# Nanobody variants against a helix-turn-helix protein

The target was a helix-turn-helix domain-containing protein.

Target sequence: MNRSDARMIAEELHKFIRNDVRKAVTEMATVETEEYLNAKQAAVFLGWKLQTLYNRIHDIPHTKNGKSLIFTKSALRKFMERK

Starting nanobody, numbered sequentially along the chain: QVQLQESGGGLVQPGGSLRLSCTASESDYSMKSMGWYRQISGKERELVARIGFKSGVTTYSDSVKGRFTITRDNTKNTVYLQMNSLKRGDTAVYYCNAIVDSDGDAYMIWGQGTQVTVSS

Predicted starting complex, target first:
Amino acid sequence: MNRSDARMIAEELHKFIRNDVRKAVTEMATVETEEYLNAKQAAVFLGWKLQTLYNRIHDIPHTKNGKSLIFTKSALRKFMERK
Amino acid sequence: QVQLQESGGGLVQPGGSLRLSCTASESDYSMKSMGWYRQISGKERELVARIGFKSGVTTYSDSVKGRFTITRDNTKNTVYLQMNSLKRGDTAVYYCNAIVDSDGDAYMIWGQGTQVTVSS
Repeated sequence: MNRSDARMIAEELHKFIRNDVRKAVTEMATVETEEYLNAKQAAVFLGWKLQTLYNRIHDIPHTKNGKSLIFTKSALRKFMERK
Repeated sequence: QVQLQESGGGLVQPGGSLRLSCTASESDYSMKSMGWYRQISGKERELVARIGFKSGVTTYSDSVKGRFTITRDNTKNTVYLQMNSLKRGDTAVYYCNAIVDSDGDAYMIWGQGTQVTVSS
């Protein structure tokens, strides 16, 4: 195997490795962008007293984890922006 | 585990009245608010009224304001919905709903539903 072939193989390997690392970082960032909040944390995020959140639960986007009240920062941010 | 027991539904003529009640079972959970939702056939479940258990703050949907009154008895973990001036459009399954807290986690609990039918 001459030097030209070895260099070409190394260059292709480096490109492949770099793309895999970028893809993995992108996937990790996507997973880390959604944050879940419990009711207490959601009230703090909204700037509300916790009892206000309980009184106005029908206005606020939430998901259930079983019967647990779970909120996401993204949904709460959209709620606050809509007014 | 908190369970909700509803009563008071039934058949009534337009202009009539009904009183719904809902009692939460005793538990280690702290009761935070209770309320009533309804599901009109072919529609999504909607809020009717909600009351905060400590604060006494009430919220009503616009469609029932002035006709329905929600009250509470904190000593019995019970809420009541007095429904006056009933209209055919109030026909629905009415569900009791509660928010409770255990160790800082909040939970939403639903009753089984009770049918209210307004018909002449």

All structures and changes in binding were predicted computationally, and none was confirmed by measurement.

## CDR1 and CDR3

S33T rendered the binder more potent in predicted binding than the starting sequence. In CDR1, Ser33 had hydrogen-bonded to the backbone of target Tyr54, whereas Thr33 rested against that helix residue. The added methyl group may have supplied a nonpolar contact worth more than the bond, even though binder Arg50 lost touch with target Ile57. This design became the template, the best so far and the basis for further mutations.

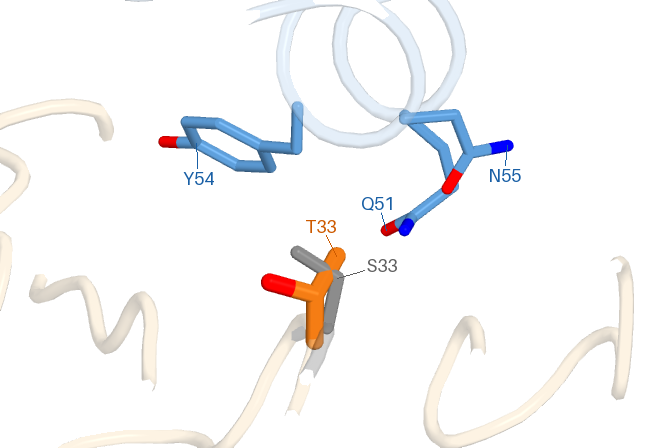
S33T beside target Gln51, Tyr54 and Asn55, with the old side chain gray, the new one orange and target residues blue. In every panel, a dashed line is a polar contact in that particular model; the text counts only contacts that most of the models share.

Logged G104Y. Predicted affinity for the target: maintained. Gly104 in CDR3 had formed backbone hydrogen bonds with target Ala39 and Lys40, while the tyrosine only grazed target Asn38. The contacts did not explain why losing those bonds cost so little. The template kept glycine.

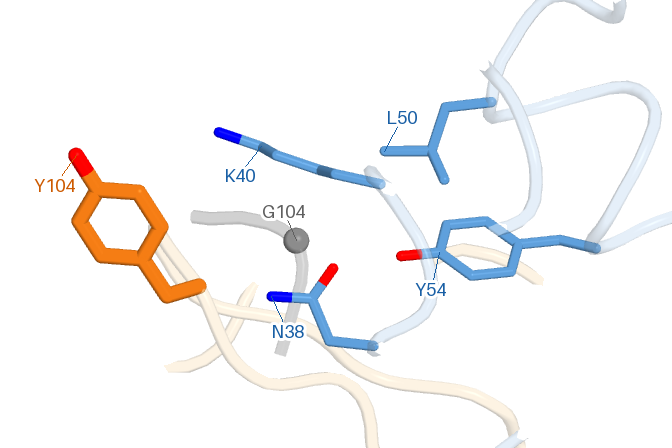
G104Y with target Asn38, Lys40, Leu50 and Tyr54.

The computed outcome for A106M, compared with the template, was a large loss. Ala106 in CDR3 had nestled against target Tyr54 and Leu69, pairing its backbone with the target strand at Leu69. The methionine design could not be placed reliably, suggesting that a long side chain had no room where the backbones ran so close.

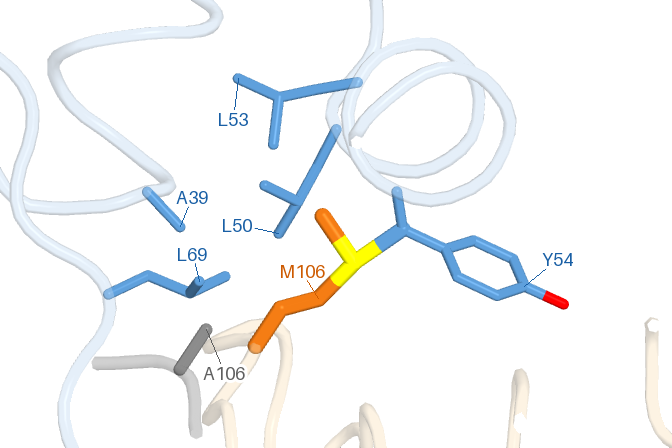
A106M among target Ala39, Leu50, Leu53, Tyr54 and Leu69.

## The CDRs along the target's helices and strand

Were the binder to take on S55W and M108R, the predicted result would be a severe loss of binding. Ser55 in CDR2 had lacked a steady partner, but Met108 in CDR3 had lain against target Ile57 and Leu69. No dependable complex emerged. Placing a charge on that hydrophobic patch was a plausible cause, although the tryptophan could not be excluded.

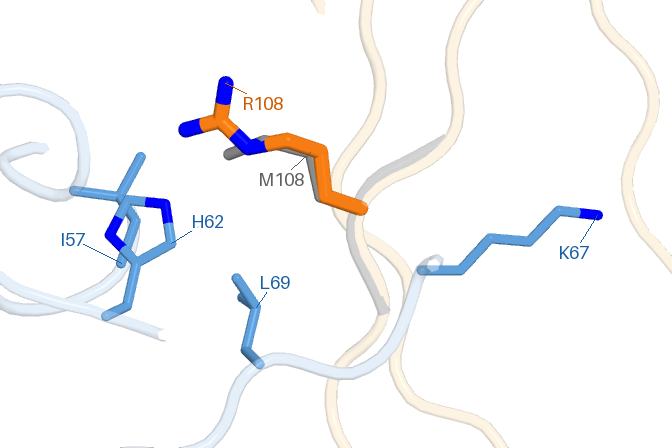
M108R laid onto the template's pose, with target Ile57, His62, Lys67 and Leu69.

The sequence containing K32R and G52Q was predicted to bind more loosely. Lys32 in CDR1 had touched target Tyr54 and made a backbone hydrogen bond to target Gln51, while Gly52 in CDR2 had skimmed target Gln51 and Asn55. The new binding arrangement was uncertain, and either larger side chain might have crowded this helix.

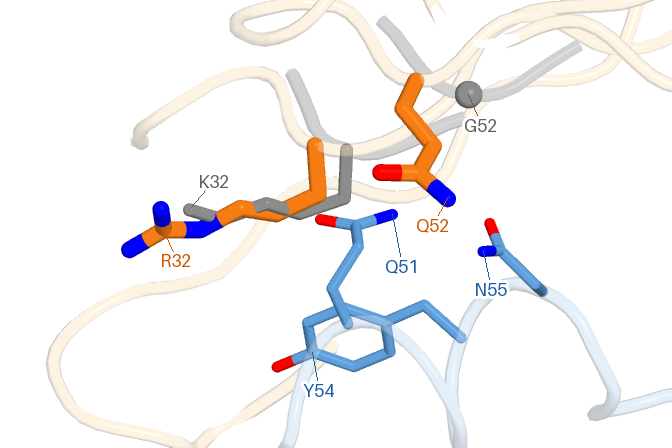
K32R and G52Q near target Gln51, Tyr54 and Asn55.

R50V rendered the binder far less potent in modelled binding. Arg50 in CDR2 had leaned on target Asn55, and with valine the binder found no convincing position. A short, wholly nonpolar side chain may have been a poor partner for that polar amide.

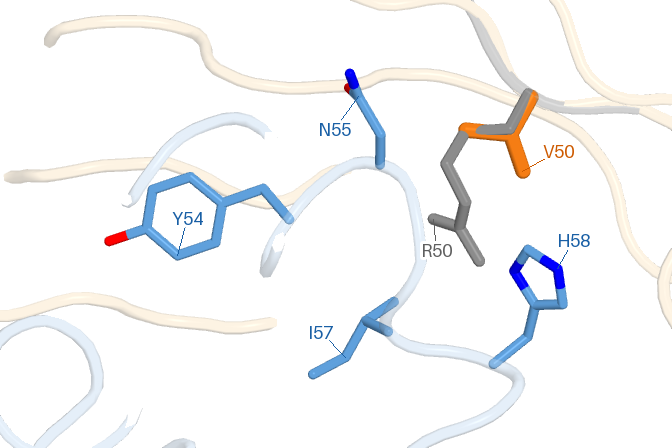
R50V superimposed on the template's pose, with target Tyr54, Asn55, Ile57 and His58.

Logged R50K, A106I and Y107F. Expected affinity: much worsened. Binder Arg50 had met target Asn55, binder Ala106 had met target Tyr54 and Leu69, and Tyr107 in CDR3 had lain along target Lys67 and Ser68. The new contacts could not be trusted. Bulk at 106 was a suspect, given A106M, but the mutations could not be separated.

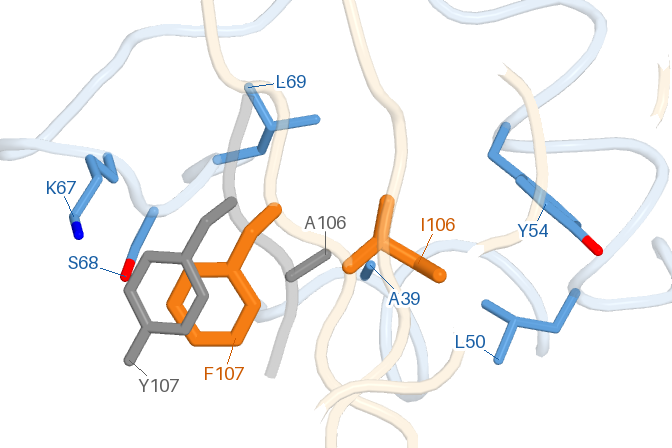
A106I and Y107F with target Ala39, Leu50, Tyr54, Lys67, Ser68 and Leu69.

Against the template, the predicted outcome for T59D, D101E and D105N was a loss. In CDR2, Asp59 turned a simple contact with target His58 into a hydrogen bond. In CDR3, Glu101 preserved the aspartate's hydrogen bond and contact with target Tyr54, but Asn105 gave up the bond to target Asn38. Binder Gly104 also lost its backbone bond to target Ala39, so a looser CDR3 may have outweighed the new bond.

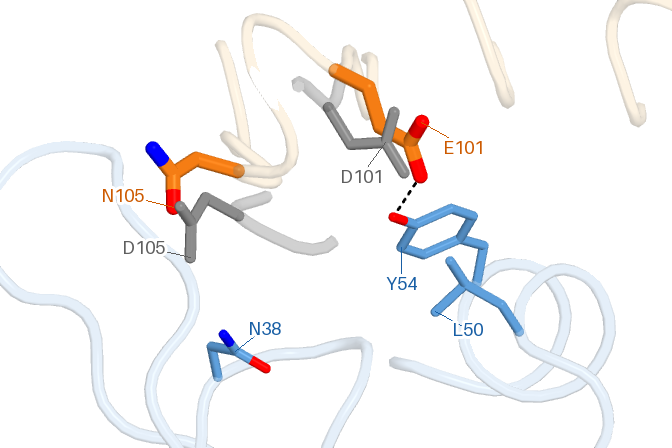
D101E and D105N near target Asn38, Leu50 and Tyr54.

Were the binder to carry K32V, D101W and A106L, a large loss of binding would be expected. Binder Lys32, Asp101 and Ala106 had all touched target Tyr54, with Asp101 also hydrogen-bonding to it. No reliable placement remained. Tryptophan and leucine may have overfilled the space around the ring, though no single mutation could be blamed.

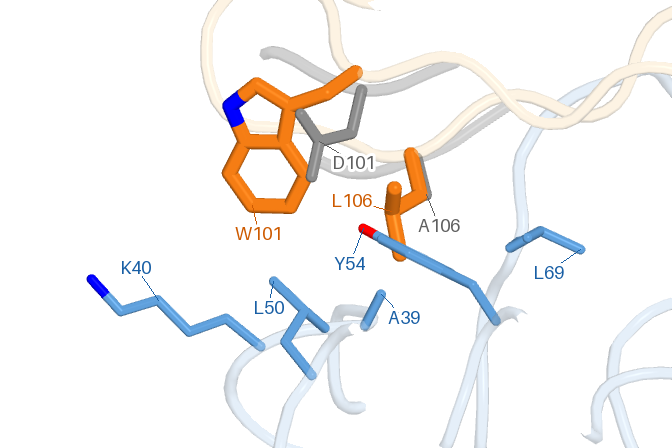
A106L and D101W laid onto the template's pose, with target Ala39, Lys40, Leu50, Tyr54 and Leu69.

The sequence containing K32V, I99M and G104Q bound far more loosely in the prediction. Ile99 in CDR3 had pressed against target Tyr54 and Ile57, and the other mutations altered binder residues facing target Gln51, Tyr54, Ala39 and Lys40. Flexible methionine might have fitted less well than branched isoleucine, but the complex was too uncertain to show a cause.

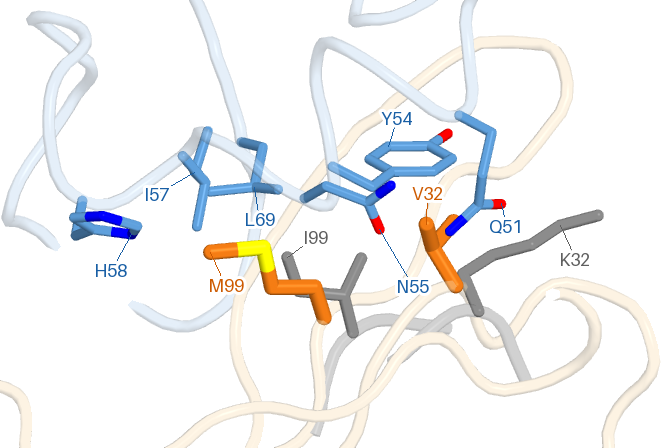
I99M and K32V overlaid on the template's pose, with target Gln51, Tyr54, Asn55, Ile57, His58 and Leu69.

## CDR3 beside target Tyr54

D101N rendered the binder much less potent in computed binding. Binder Asp101 had both touched and hydrogen-bonded to target Tyr54, whereas the asparagine design had no well-defined binding position. The side chains are nearly equal in size, which pointed to the carboxylate, a strong hydrogen-bond acceptor, as the feature that mattered.

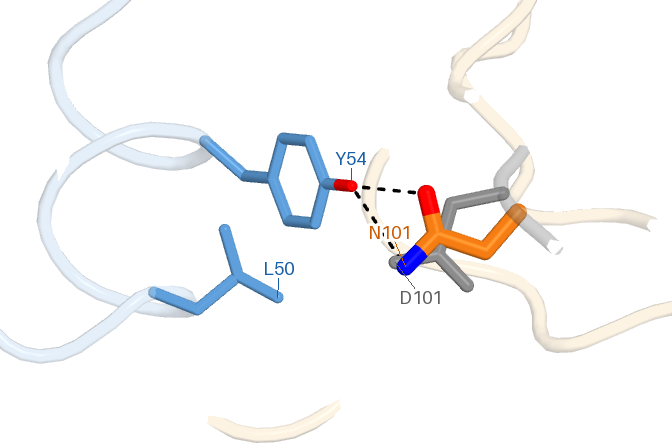
D101N beside target Leu50 and Tyr54.

Logged A106S. Predicted affinity: worsened. Serine kept the alanine's contacts and added a hydrogen bond to target Tyr54. However, binder Asp101 no longer sat snugly against that tyrosine, and binder Gly104 lost its backbone bond to target Ala39. In this template, the hydroxyl seemed to unsettle its neighbors.

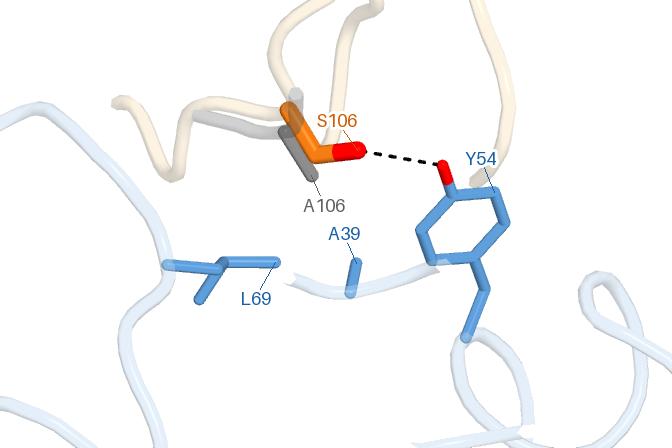
A106S with target Ala39, Tyr54 and Leu69.

## The CDR2 and CDR3 loops

The modelled outcome for K54E and S55D, relative to the template, was a gain. Neither CDR2 position had engaged the target steadily. Now Glu54 lay against target Gln51, and Asp55 hydrogen-bonded to target Asn55. Carboxylates can accept bonds from such amides, which may explain the benefit, though removing the lysine could also have helped. Both mutations joined S33T in the template.

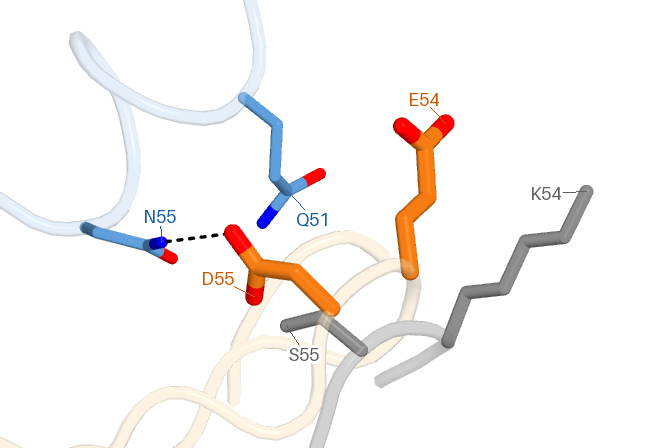
K54E and S55D facing target Gln51 and Asn55.

Were the binder to take on G104H, essentially no change in binding would be predicted. The backbone bond from binder Gly104 to target Ala39 gave way to a backbone hydrogen bond between His104 and target Asn38, apparently an even exchange. Histidine was not carried forward.

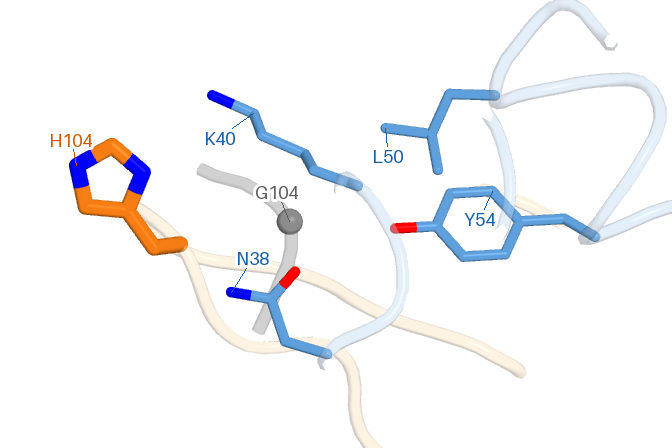
G104H with target Asn38, Lys40, Leu50 and Tyr54.

The sequence containing E54S bound with about the same predicted tightness. Binder Ser54 hydrogen-bonded to target Gln51, where the glutamate had simply rested against it. A negative charge at this position therefore appeared dispensable. The template retained Glu54.

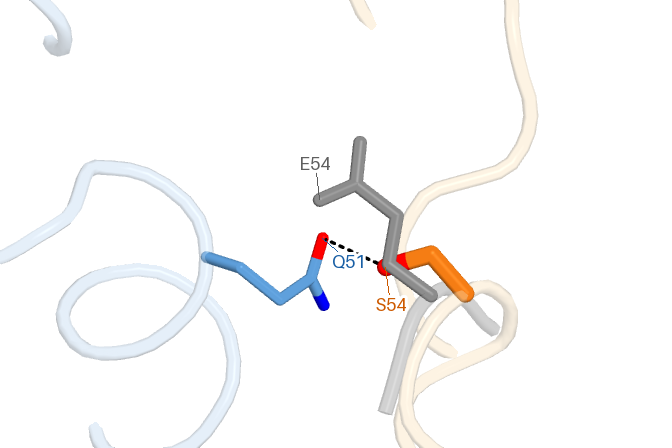
E54S beside target Gln51.

R50T with E54N rendered the binder neither more nor less potent in predicted binding, and the template stood. Binder Thr50 only brushed the arginine's partner, target Asn55, while binder Asn54 added a hydrogen bond to target Gln51. Binder Asp55 reached target Gln51 and binder Asp105 bonded to target Ser68, but other CDR3 contacts with target Tyr54, Ser68 and Leu69 lapsed. The contrast with R50V might have reflected threonine's polarity or support from the altered CDR2.

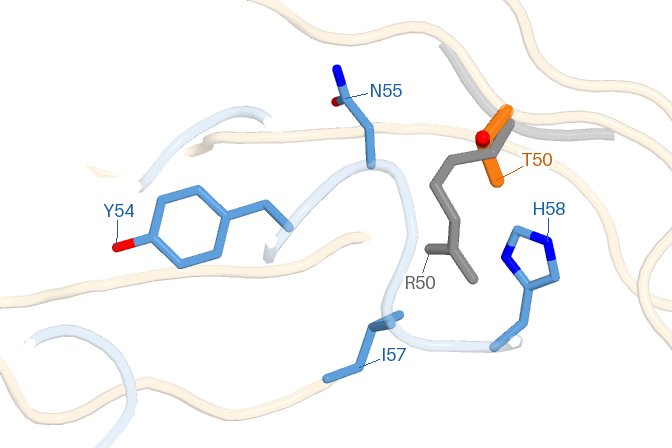
R50T near target Tyr54, Asn55, Ile57 and His58.

Logged E54S, D105N and A106S. Computed affinity: maintained, with no change of template. Binder Ser54 and Ser106 gained hydrogen bonds to target Gln51 and Tyr54, respectively, and position 105 lost a faint contact with target Asn38. Serine at 106 cost no neighboring contacts here, so its earlier penalty seemed to depend on context.

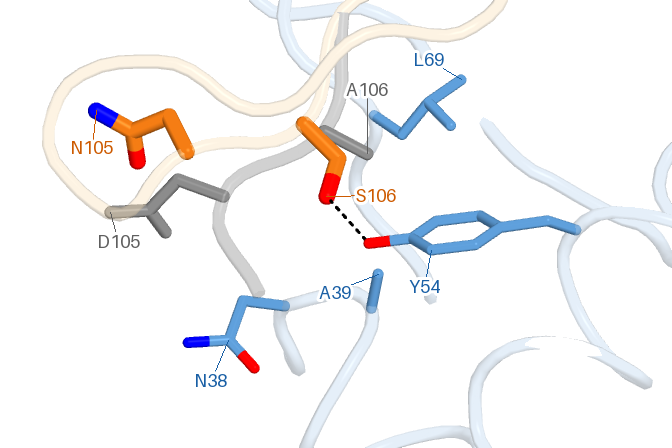
A106S and D105N with target Asn38, Ala39, Tyr54 and Leu69.

For G104Y, A106G and Y107Q, the predicted outcome against the template was a gain. In CDR3, Tyr104 traded the backbone bond to target Ala39 for contact with target Lys40 and Leu50. Gly106 lost the alanine's side-chain contacts but kept the backbone bond to target Leu69, and Gln107 held target Lys67 while releasing Ser68. Binder Asp105 now bonded to target Ser68, and binder Met108 and Ile109 reached target Lys64 and Lys67, respectively.

G104Y alone had been neutral in an earlier template. Glycine at 106 may have let the loop shift and seat the aromatic ring, but no design isolated that effect. All three mutations entered the template.

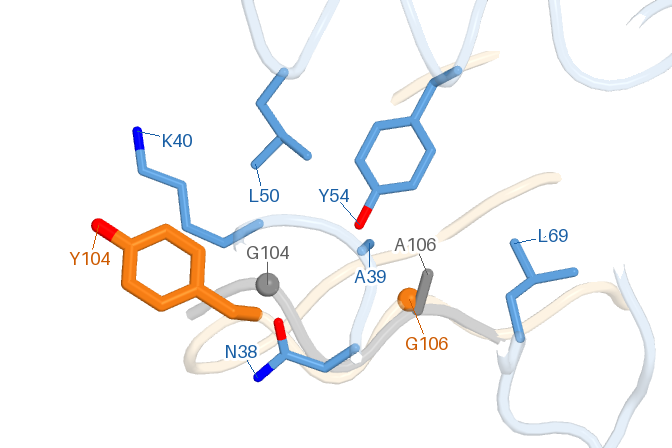
A106G and G104Y among target Asn38, Ala39, Lys40, Leu50, Tyr54 and Leu69.

Were the binder to adopt G52A, the expected result would be a loss of binding. Like glycine, Ala52 in CDR2 made only glancing contact with target Gln51 and Asn55. Yet binder Glu54, Asp55 and Thr59 lost their respective interactions with target Gln51, Asn55 and His58. The methyl group probably displaced the loop, and new hydrogen bonds from binder Arg50 to target His58 and the Asn55 backbone did not compensate.

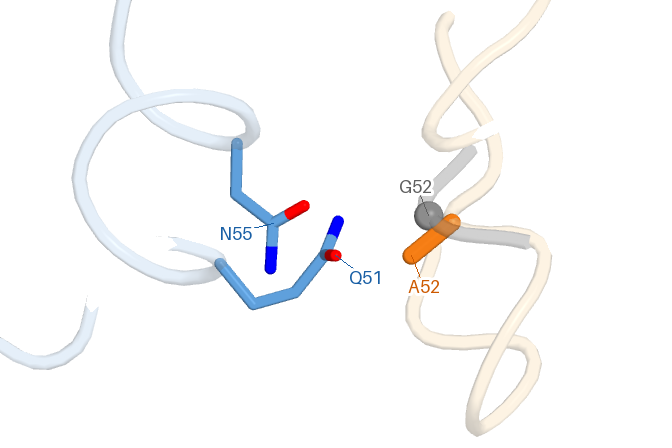
G52A near target Gln51 and Asn55.

## The whole interface

The best design in the series carried S33T, K54E, S55D, G104Y, A106G and Y107Q. It was predicted to bind far better than the starting sequence, and its interface was modelled with confidence.

Final sequence: QVQLQESGGGLVQPGGSLRLSCTASESDYSMKTMGWYRQISGKERELVARIGFEDGVTTYSDSVKGRFTITRDNTKNTVYLQMNSLKRGDTAVYYCNAIVDSDYDGQMIWGQGTQVTVSS

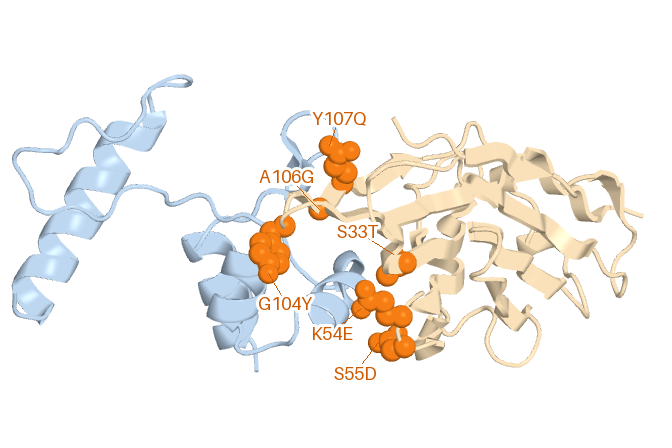
The final complex, with the target pale blue, the binder pale orange and side chains that differ from the start as orange spheres.

The predictions favored a binder that surrounded target Tyr54 with Lys32, Thr33, hydrophobic Ile99 and a carboxylate at Asp101. Along target Lys67 to Leu69, they favored backbone pairing through glycine or alanine at binder position 106, with nonpolar Met108 covering target Ile57 and Leu69. Binder position 104 tolerated aromatic rings, and the best combination joined Tyr104 with Gly106 and Gln107.

In CDR2, the predictions favored glycine at 52, a polar or acidic residue at 54 and aspartate at 55, facing target Gln51 and Asn55. Framework Leu47 and CDR2 Thr59 lay against target His58.

On the binder, they argued against bulk at 52 or 106, a neutral amide at 101, valine at 50 and, less certainly, a positive charge at 108. An added hydrogen bond was not favored when it came at the cost of neighboring contacts.